Side-chain recognition between a nanobody and a NIPSNAP domain protein

The target is a NIPSNAP domain-containing protein, or possibly one domain of it, with this sequence: MIYDMRIYDLQPGSVPQYMKAVEEVAIKIRDDYGVKLAGWYYTDIGPLNRIVHIWAYEDYTHFEKAREQVRSDPRWNNEYMPRVRGLAVKQQDMIMKGADFFPGPQ

Its binding site spans helices, strands and a loop, and mixes arginines with aromatic, aliphatic and polar residues. The binder is a nanobody (VHH) of 121 residues, with this starting sequence: EVQLVESGGGVVQPGGSLRLSCAASGFTFSSYIMSWVRQAPGKGPEWVSWISYKGGSTFYADSVKGRFTISRDNSKNTLYLQMNSLRPEDTALYYCARDDDDDSLLPPDYSSQGTLVTVSS

Structure prediction before any mutation:
Amino acid sequence: MIYDMRIYDLQPGSVPQYMKAVEEVAIKIRDDYGVKLAGWYYTDIGPLNRIVHIWAYEDYTHFEKAREQVRSDPRWNNEYMPRVRGLAVKQQDMIMKGADFFPGPQ
Amino acid sequence: EVQLVESGGGVVQPGGSLRLSCAASGFTFSSYIMSWVRQAPGKGPEWVSWISYKGGSTFYADSVKGRFTISRDNSKNTLYLQMNSLRPEDTALYYCARDDDDDSLLPPDYSSQGTLVTVSS
């Protein structure tokens, strides 16, 4: 298992809109290609409008293939991306491995 | 310095064709997903098409599907958009954009003024 951890800083007040789009559209599309939600968090105290979200892939081969499948999916491009493009002011991502004592996500 | 220079726009009659080019420099072109984004007068940006790192996967907005073809030549650091069966509603300023991710929420990264396509009788 490898994990794609993403840190998004959103425009003020955009977290509810982004979260709703993720819940209604993005999770199912990623699940259809074997990409599992491993965590999804937003700030309660601290730097506001920050999302930390983590997606699990089987390996790097799956990571490359699934990213292309998701990006090519008509639902992603016609239903999801139009709702969320432009909401972020900053993004960071990193590919991570889980510690041996942590057996993985949900 | 990242540079994206679009060309190939112009005035064309409905049903005509144009081929847009985007010359890229200042980054490893083959490591990025590339997109065409258009902006019509008084409207927000619309992602028209994108192409994967090696060109194996493509996307087209419903408004252009079947009429437009995106391609890339990684040896020449060049992105292309072949536009056929052009309609008046395709009139817009066309930009190429760099993207390294399937889930970018950032605004389009315009590094130039784009190339104007006008479709009119």
């Amino acid at each position: 298992m490898i994990y794609d951890m993403r840190i998004y800083d959103l425009q003020p007040g955009s977290v509810p809109q982004y979260m709703k789009a993720v819940e209604e559209v993005a999770i199912k599309i990623r699940d259809d290609y074997g990409v599992k939600l491993a965590g999804w968090y937003y700030t309660d105290i601290g730097p506001l409008n920050r999302i930390v979200h983590i997606w699990a892939y089987e390996d790097y081969t799956h990571f490359e293939k699934a990213r292309e499948q998701v990006r090519s999916d008509p639902r992603w491009n016609n239903e999801y991306m139009p709702r969320v493009r432009g909401l972020a002011v900053k993004q960071q991502d990193m590919i991570m491995k889980g510690a041996d004592f942590f057996p993985g996500p949900q | 310095e990242v540079q994206l220079v679009e060309s190939g726009g112009g005035v064309v009659q409905p049903g005509g064709s144009l081929r847009l080019s985007c010359a890229a420099s200042g980054f490893t072109f083959s490591s990025y997903i590339m997109s065409w984004v258009r902006q019509a007068p008084g409207k927000g940006p619309e992602w028209v098409s994108w192409i994967s790192y090696k060109g194996g996967s493509t996307f087209y907005a419903d408004s252009v599907k079947g009429r437009f073809t995106i391609s890339r030549d990684n040896s020449k650091n060049t992105l292309y958009l072949q536009m056929n069966s052009l309609r008046p509603e395709d009139t817009a300023l066309y930009y190429c954009a760099r993207d390294d991710d399937d889930d970018s929420l950032l605004p389009p990264d315009y590094s130039s003024q784009g190339t104007l396509v006008t479709v009119s009788s």

All structures and binding effects described here come from computation, not measurement. Numbering runs sequentially along each chain and follows no antibody scheme. Each trial modifies the current lead, which at first is the starting design.

The first trial is D101->E, at a binder aspartate that forms salt bridges with target R6 and R67. The prediction flags a possible loss of affinity, and the starting design stays. The variant cannot be placed reliably on the target, so no contacts explain why a longer side chain of the same charge fares worse.

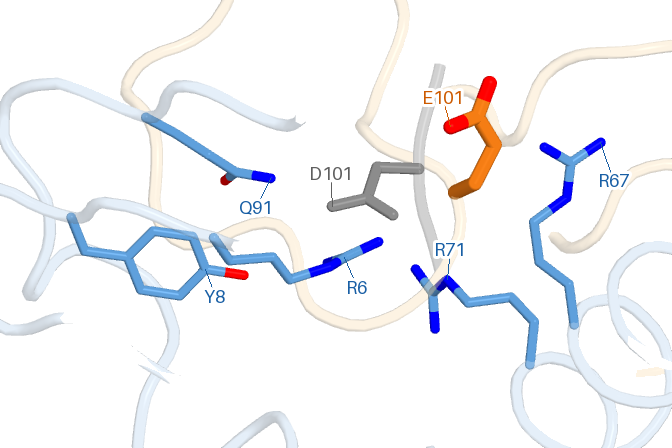
D101->E, with the old side chain in gray, the new one in orange, and target R6, Y8, R67, R71 and Q91 in blue. Throughout, dashed lines are the polar contacts of just the one model drawn; a bond that most other predictions lack is treated as absent in the text.

In S104->Q/L106->R, the serine only grazes target M81, R85 and Q91, while the leucine lies against target A88 through Q91 and hydrogen-bonds to Q91 through its backbone. Predicted binding is far weaker than that of the current lead. No dependable pose emerges. Placing a positive charge near target K90 may be costly, but the two substitutions cannot be separated.

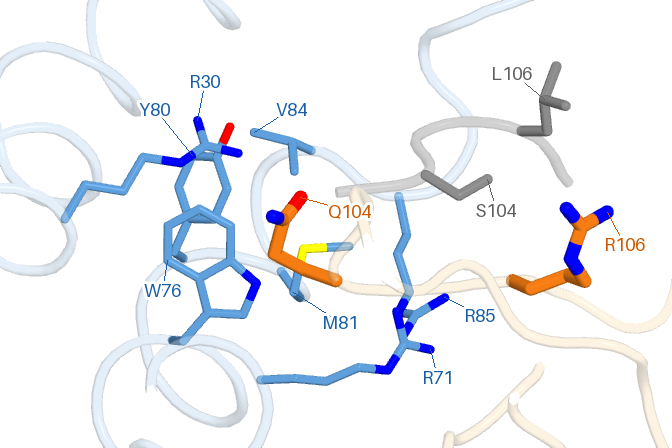
S104->Q/L106->R laid onto the earlier design's pose, with target R30, R71, W76, Y80, M81, V84 and R85.

Y53->R/S104->G changes the same serine along with a tyrosine that hydrogen-bonds to target R67. This binder is a stronger predicted hit and becomes the current lead. R53 forms a salt bridge with target E68, although it also approaches the like charge of R67, and G104 skims target M81, R85 and G86. Binder D102 and D103 give up some hydrogen bonds. The new ion pair or the backbone freedom of glycine could account for the gain.

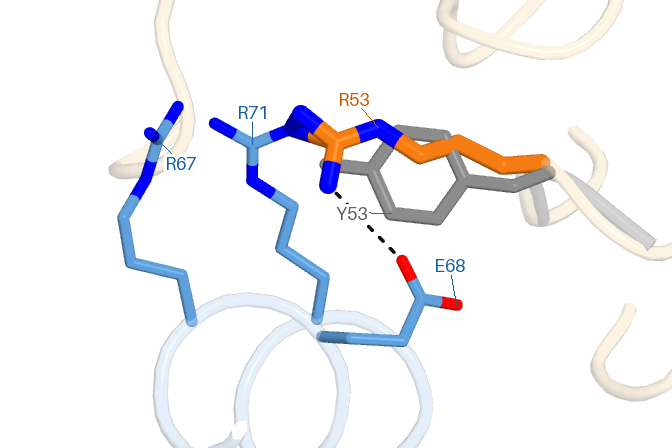
Y53->R beside target R67, E68 and R71, with the old binder laid onto the new pose.

I33->W replaces an isoleucine resting on target R71. When it is introduced, modelled binding improves, and the tryptophan is carried forward. W33 keeps the contact with R71 and extends to target S72 and N77, while binder D102 regains its backbone hydrogen bond to target W76. The broad indole ring probably covers helical surface that isoleucine cannot reach.

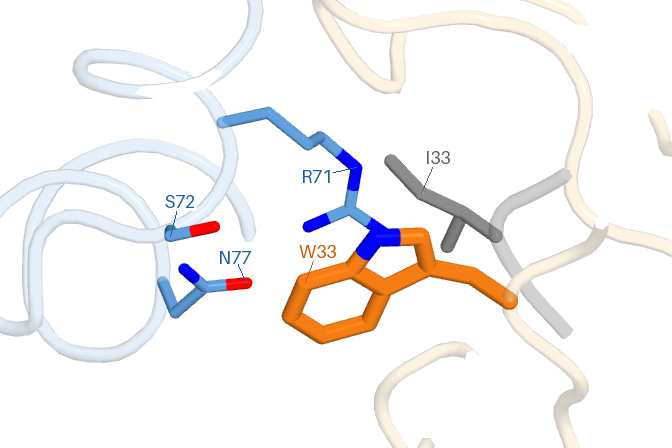
I33->W with target R71, S72 and N77.

W50->Y exchanges a tryptophan that hydrogen-bonds to target N77. Introduced into the current lead, it produces a computed loss in binding and is set aside. Y50 lies against target R71 and N77 and hydrogen-bonds to N77 and R85, so its own contacts do not explain the loss. Binder F59 does slip away from target N78, which suggests a disturbance of the neighboring packing.

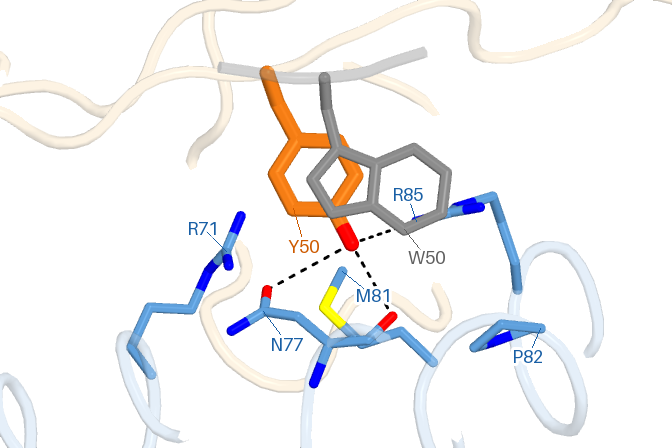
W50->Y with target R71, N77, M81, P82 and R85.

R53->Y/D103->G removes the arginine paired with target E68, and an aspartate that forms salt bridges with target R6 and R30 while touching and hydrogen-bonding to Y8. The prediction points to a large loss of affinity. The binder shifts, leaving Y53 in marginal contact with E68 and the G103 backbone bonded to target R85. Losing ion pairs at both positions may be responsible, as may a loop made too flexible by adjacent glycines.

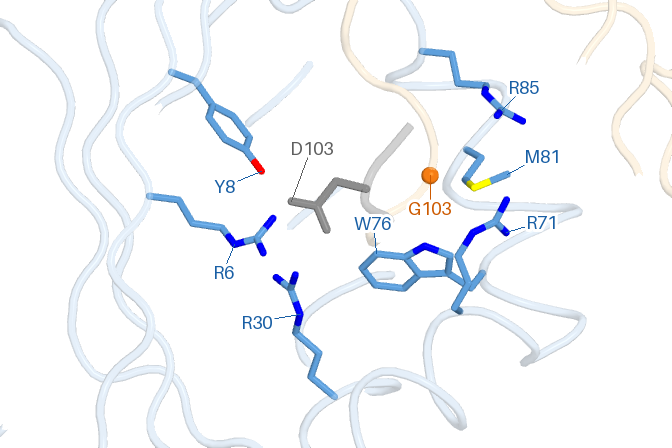
D103->G with target R6, Y8, R30, R71, W76, M81 and R85.

In F59->L/D99->K, the phenylalanine covers target N77 and N78, and the aspartate pairs with target R71 and R85. This variant's expected binding is far weaker than the current lead's. Its pose is uncertain. A lysine facing those arginines would plausibly be repelled, although loss of the aromatic ring may also contribute.

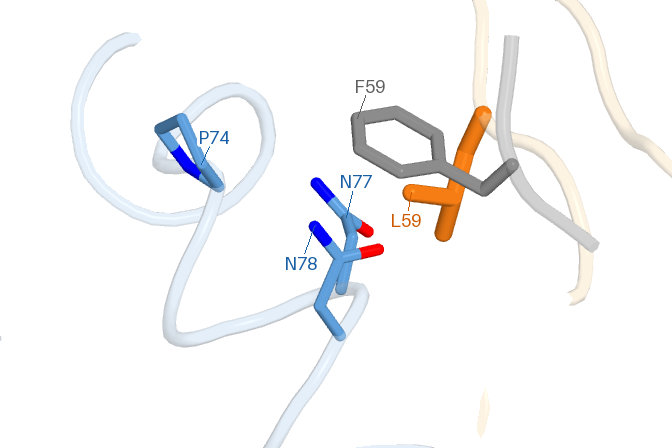
F59->L with target P74, N77 and N78.

W50->S/R53->H replaces the binder's hydrogen-bond partner for target N77 and its salt-bridge partner for target E68. The result is a much weaker predicted hit. S50 scarcely reaches target R71 and R85, H53 holds no lasting contact, and binder F59 again leaves target N78. Both new side chains appear too short to do the work of the old ones.

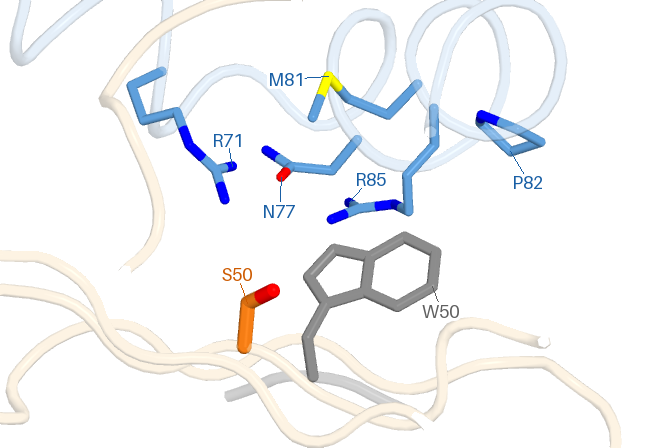
W50->S with target R71, N77, M81, P82 and R85.

W33->R/D103->I alters the ring lying over target R71, S72 and N77 and the aspartate engaging target R6, Y8 and R30. When the pair is introduced, computed binding is greatly weakened. There is no trustworthy pose to inspect, but both substitutions make the binder more positive, which probably suits this arginine-rich site poorly.

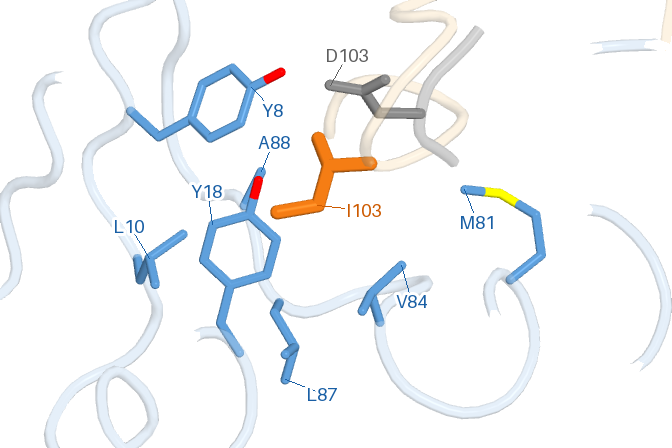
D103->I with target Y8, L10, Y18, M81, V84, L87 and A88.

D101->F puts an aromatic ring in place of an aspartate that now pairs with target R6. It produces essentially no net change in predicted binding, and the current lead stays. F101 settles against target R67, E68 and R71, while binder D102 takes over the salt bridge to R6. Since phenylalanine is tolerated here and glutamate fares worse in the starting design, charge alone seems not to govern this position.

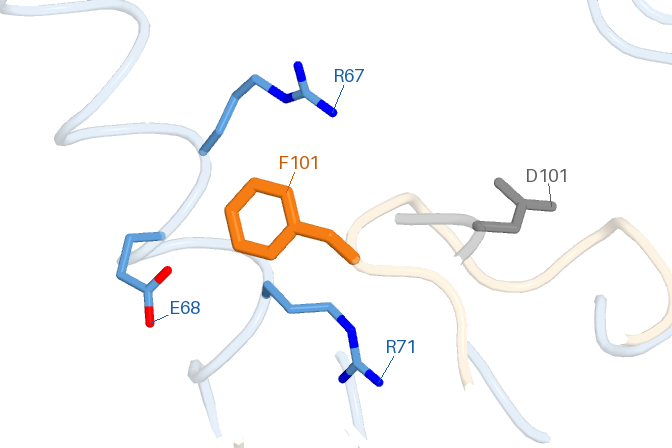
D101->F beside target R67, E68 and R71, with the old binder laid onto the new pose.

L105->W enlarges a leucine nestled among target Y8, Y18, V84 and A88, whose main chain hydrogen-bonds to that of target G86, L87 and A88. The prediction suggests little effect on affinity, and leucine is retained. W105 lies along target A88 through Q91, largely displacing binder L106, and binder D102 gains salt bridges to target R6 and R30. These new contacts may offset the vacated pocket.

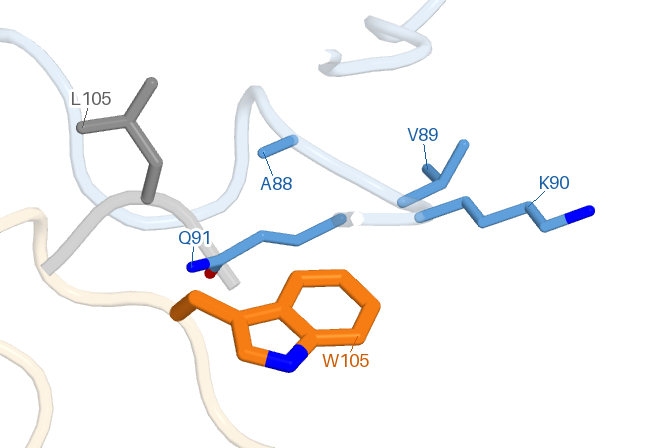
L105->W beside target A88, V89, K90 and Q91, with the old binder laid onto the new pose.

F59->S/L105->F changes that leucine together with the ring covering target N77 and N78. Modelled binding falls far below that of the current lead. In a shifted pose, S59 touches and hydrogen-bonds to N77, while F105 moves onto target A88 through Q91. Tryptophan makes a similar move without penalty, which casts suspicion on the lost ring at position 59, though neither substitution is tested alone.

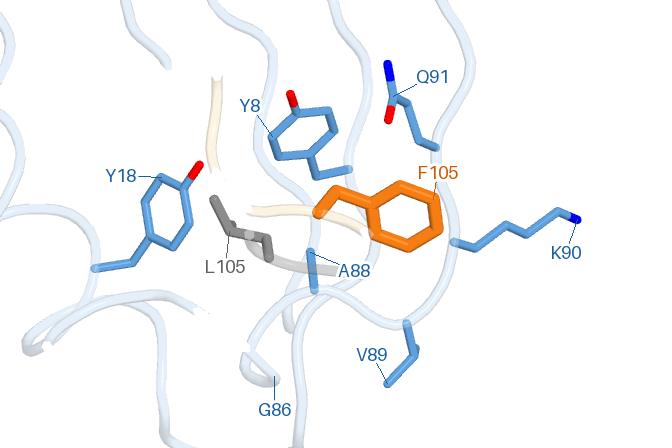
L105->F with target Y8, Y18, G86, A88, V89, K90 and Q91.

F59->Y/D103->S changes the same ring and the aspartate that engages target R6, Y8 and R30. This binder is a stronger predicted hit, and both substitutions pass into the current lead. Y59 still covers target N77 and N78, and S103 hydrogen-bonds to target Q91. Binder D102 picks up target R6, while binder W47 and W50 gain packing against target G86 and R85, respectively. The benefit may come from a better overall fit and cannot be assigned to either substitution.

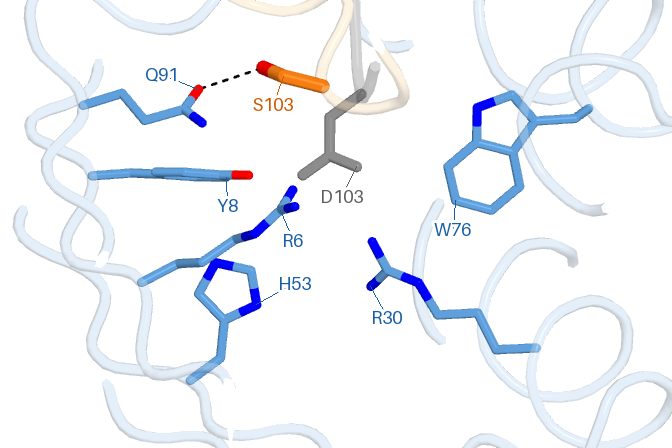
D103->S with target R6, Y8, R30, H53, W76 and Q91.

L106->S shortens a leucine lying on target A88, K90 and Q91. When it is introduced, predicted binding weakens. S106 only brushes A88 and Q91, and binder L105 loses its main-chain hydrogen bonds to target G86 and L87. The leucine at 106 thus seems both to supply nonpolar contact and to hold its neighbor in register.

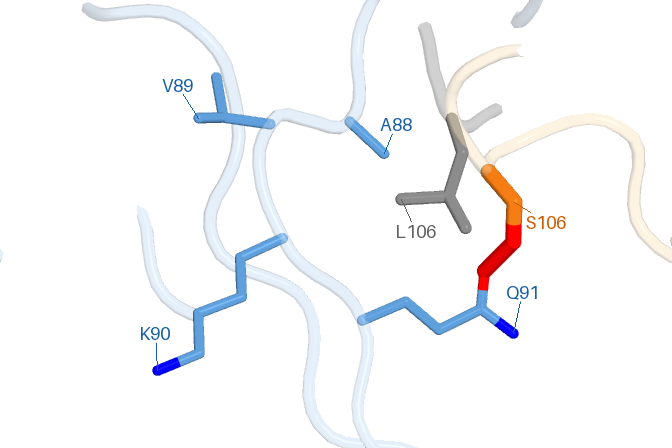
L106->S with target A88, V89, K90 and Q91.

W33->S/R53->D removes the indole over target R71, S72 and N77 and reverses the charge paired with target E68. Together the substitutions produce a loss in computed binding. The pose moves, S33 finds no stable partner, and D53 sits near the like charge of E68. Lost packing and repulsion are both likely contributors.

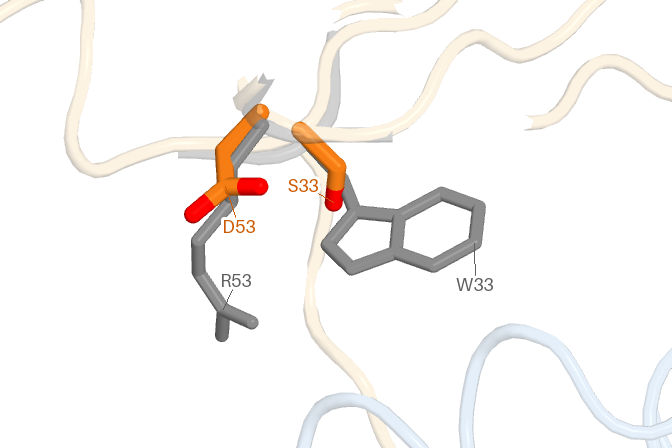
W33->S/R53->D, with the old binder laid onto the new pose and no target residue close enough to be drawn.

In L106->M/P107->W, the leucine rests on target A88, K90 and Q91, whereas the proline hardly meets A88. The prediction flags a large loss of affinity. The binder repositions, with M106 just reaching target R85 and W107 just reaching target V89, and binder L105 leaves target Y8 and Y18. The proline may help shape the loop, but its role is entangled here with the loss of L106.

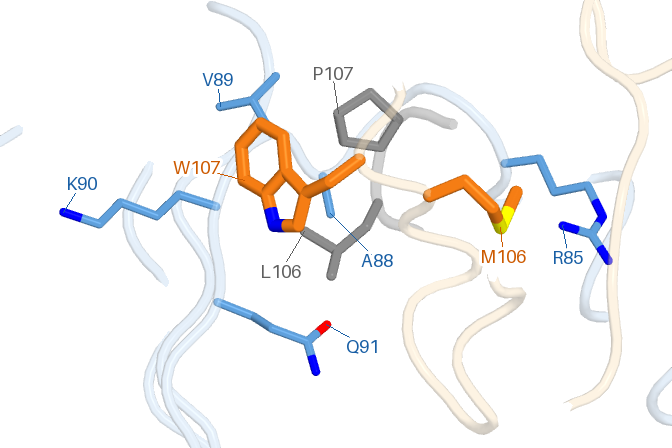
L106->M/P107->W with target R85, A88, V89, K90 and Q91.

W50->Q/L105->T replaces a tryptophan that bonds to target N77 and now leans on P82 and R85, along with the leucine in the pocket by target Y8 and Y18. Expected binding is far weaker than the current lead's. In an altered pose, Q50 hydrogen-bonds to N77 and R85, and T105 touches target A88 and V89 and bonds to Q91. These polar contacts apparently fail to repay the loss of large nonpolar surfaces.

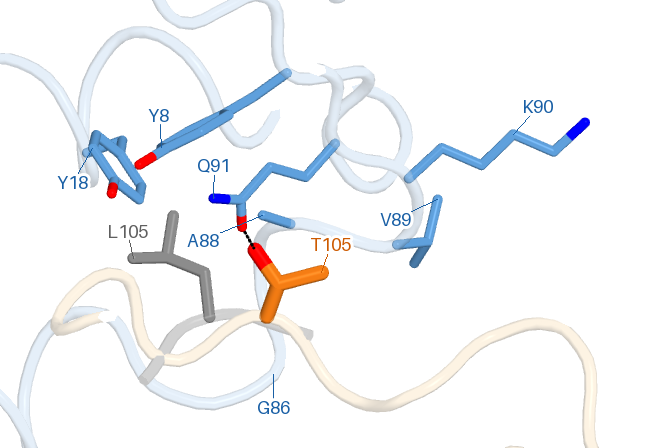
L105->T with target Y8, Y18, G86, A88, V89, K90 and Q91.

W33->Y/P107->D changes the indole spanning target R71, S72 and N77 and the proline at the edge of target A88. This binder is a much weaker hit by prediction. The pose shifts, Y33 keeps only R71, D107 has no persistent contact, and binder W50 loses its hold on target N77 and P82. The smaller ring, a reshaped loop or both could be the cause.

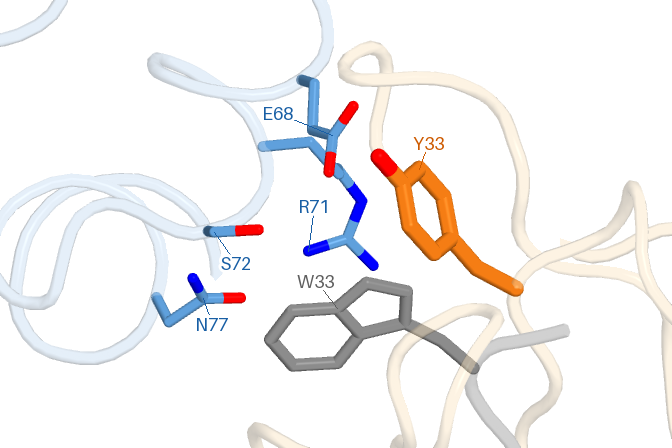
W33->Y with target E68, R71, S72 and N77.

W33->Y/Y59->F makes the same exchange at position 33 and takes the hydroxyl from the ring over target N77 and N78. When both are introduced, modelled binding is greatly weakened. Y33 lies against target E68, F59 retains only N77, and binder W50 moves from target N77 and P82 to R71 and S72. W50 drifts similarly in the other trials with serine or tyrosine at 33, which suggests that W33 helps keep it in place.

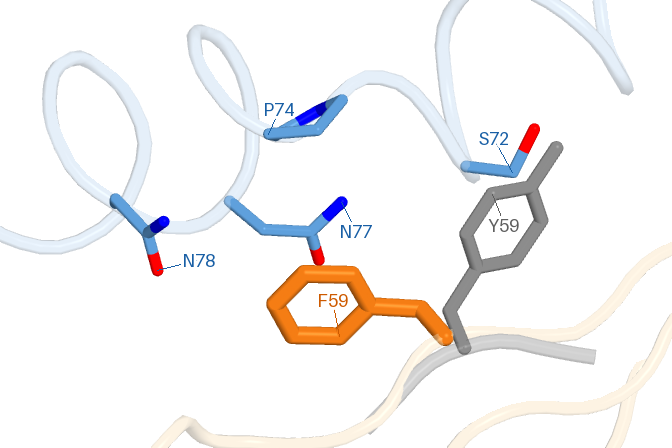
Y59->F beside target S72, P74, N77 and N78, with the old binder laid onto the new pose.

The best design of the series carries I33->W/Y53->R/F59->Y/D103->S/S104->G. Its predicted binding is far better than that of the starting design, and its interface is modelled with confidence. Its sequence is: EVQLVESGGGVVQPGGSLRLSCAASGFTFSSYWMSWVRQAPGKGPEWVSWISRKGGSTYYADSVKGRFTISRDNSKNTLYLQMNSLRPEDTALYYCARDDDDSGLLPPDYSSQGTLVTVSS

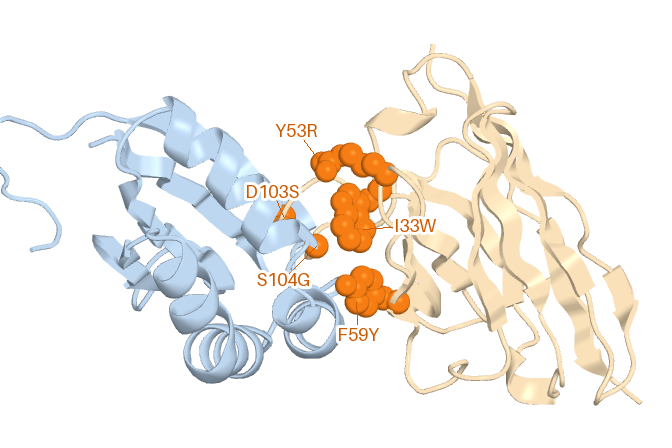
The whole final complex, with the target in pale blue, the binder in pale orange, and the side chains that differ from the start as orange spheres.

Against this target, the predictions favor a group of aromatic side chains over the surface from target R71 to G86. Tryptophan is preferred to isoleucine at binder position 33 and to tyrosine at 50, each on the evidence of a single substitution. Binder W47 adds packing on target R85 and G86, and a ring at 59 covers target N77 and N78. The predictions also favor sizeable nonpolar residues at binder positions 105 and 106. Leucine at 105 fills the pocket by target Y8 and Y18 and pairs its backbone with the target loop, although tryptophan does about as well in another arrangement. Leucine at 106 covers the adjoining strand.

Charges in the best design complement those of the target: binder R53 meets E68, D99 meets R71 and R85, D101 meets R67, and D102 meets R6. Not every acid is needed, since position 101 accepts phenylalanine and the best design has serine at 103, next to glycine at 104. Support for binder R53, Y59, S103 and G104 comes only from paired substitutions. The predictions disfavor glutamate at 101, serine at 106 and smaller side chains at 33 or 50. On the less certain evidence of paired changes, they also disfavor losing the ring at 59 or the proline at 107, a small polar residue at 105, an acid at 53, and positive charge at 33, 99 or 106.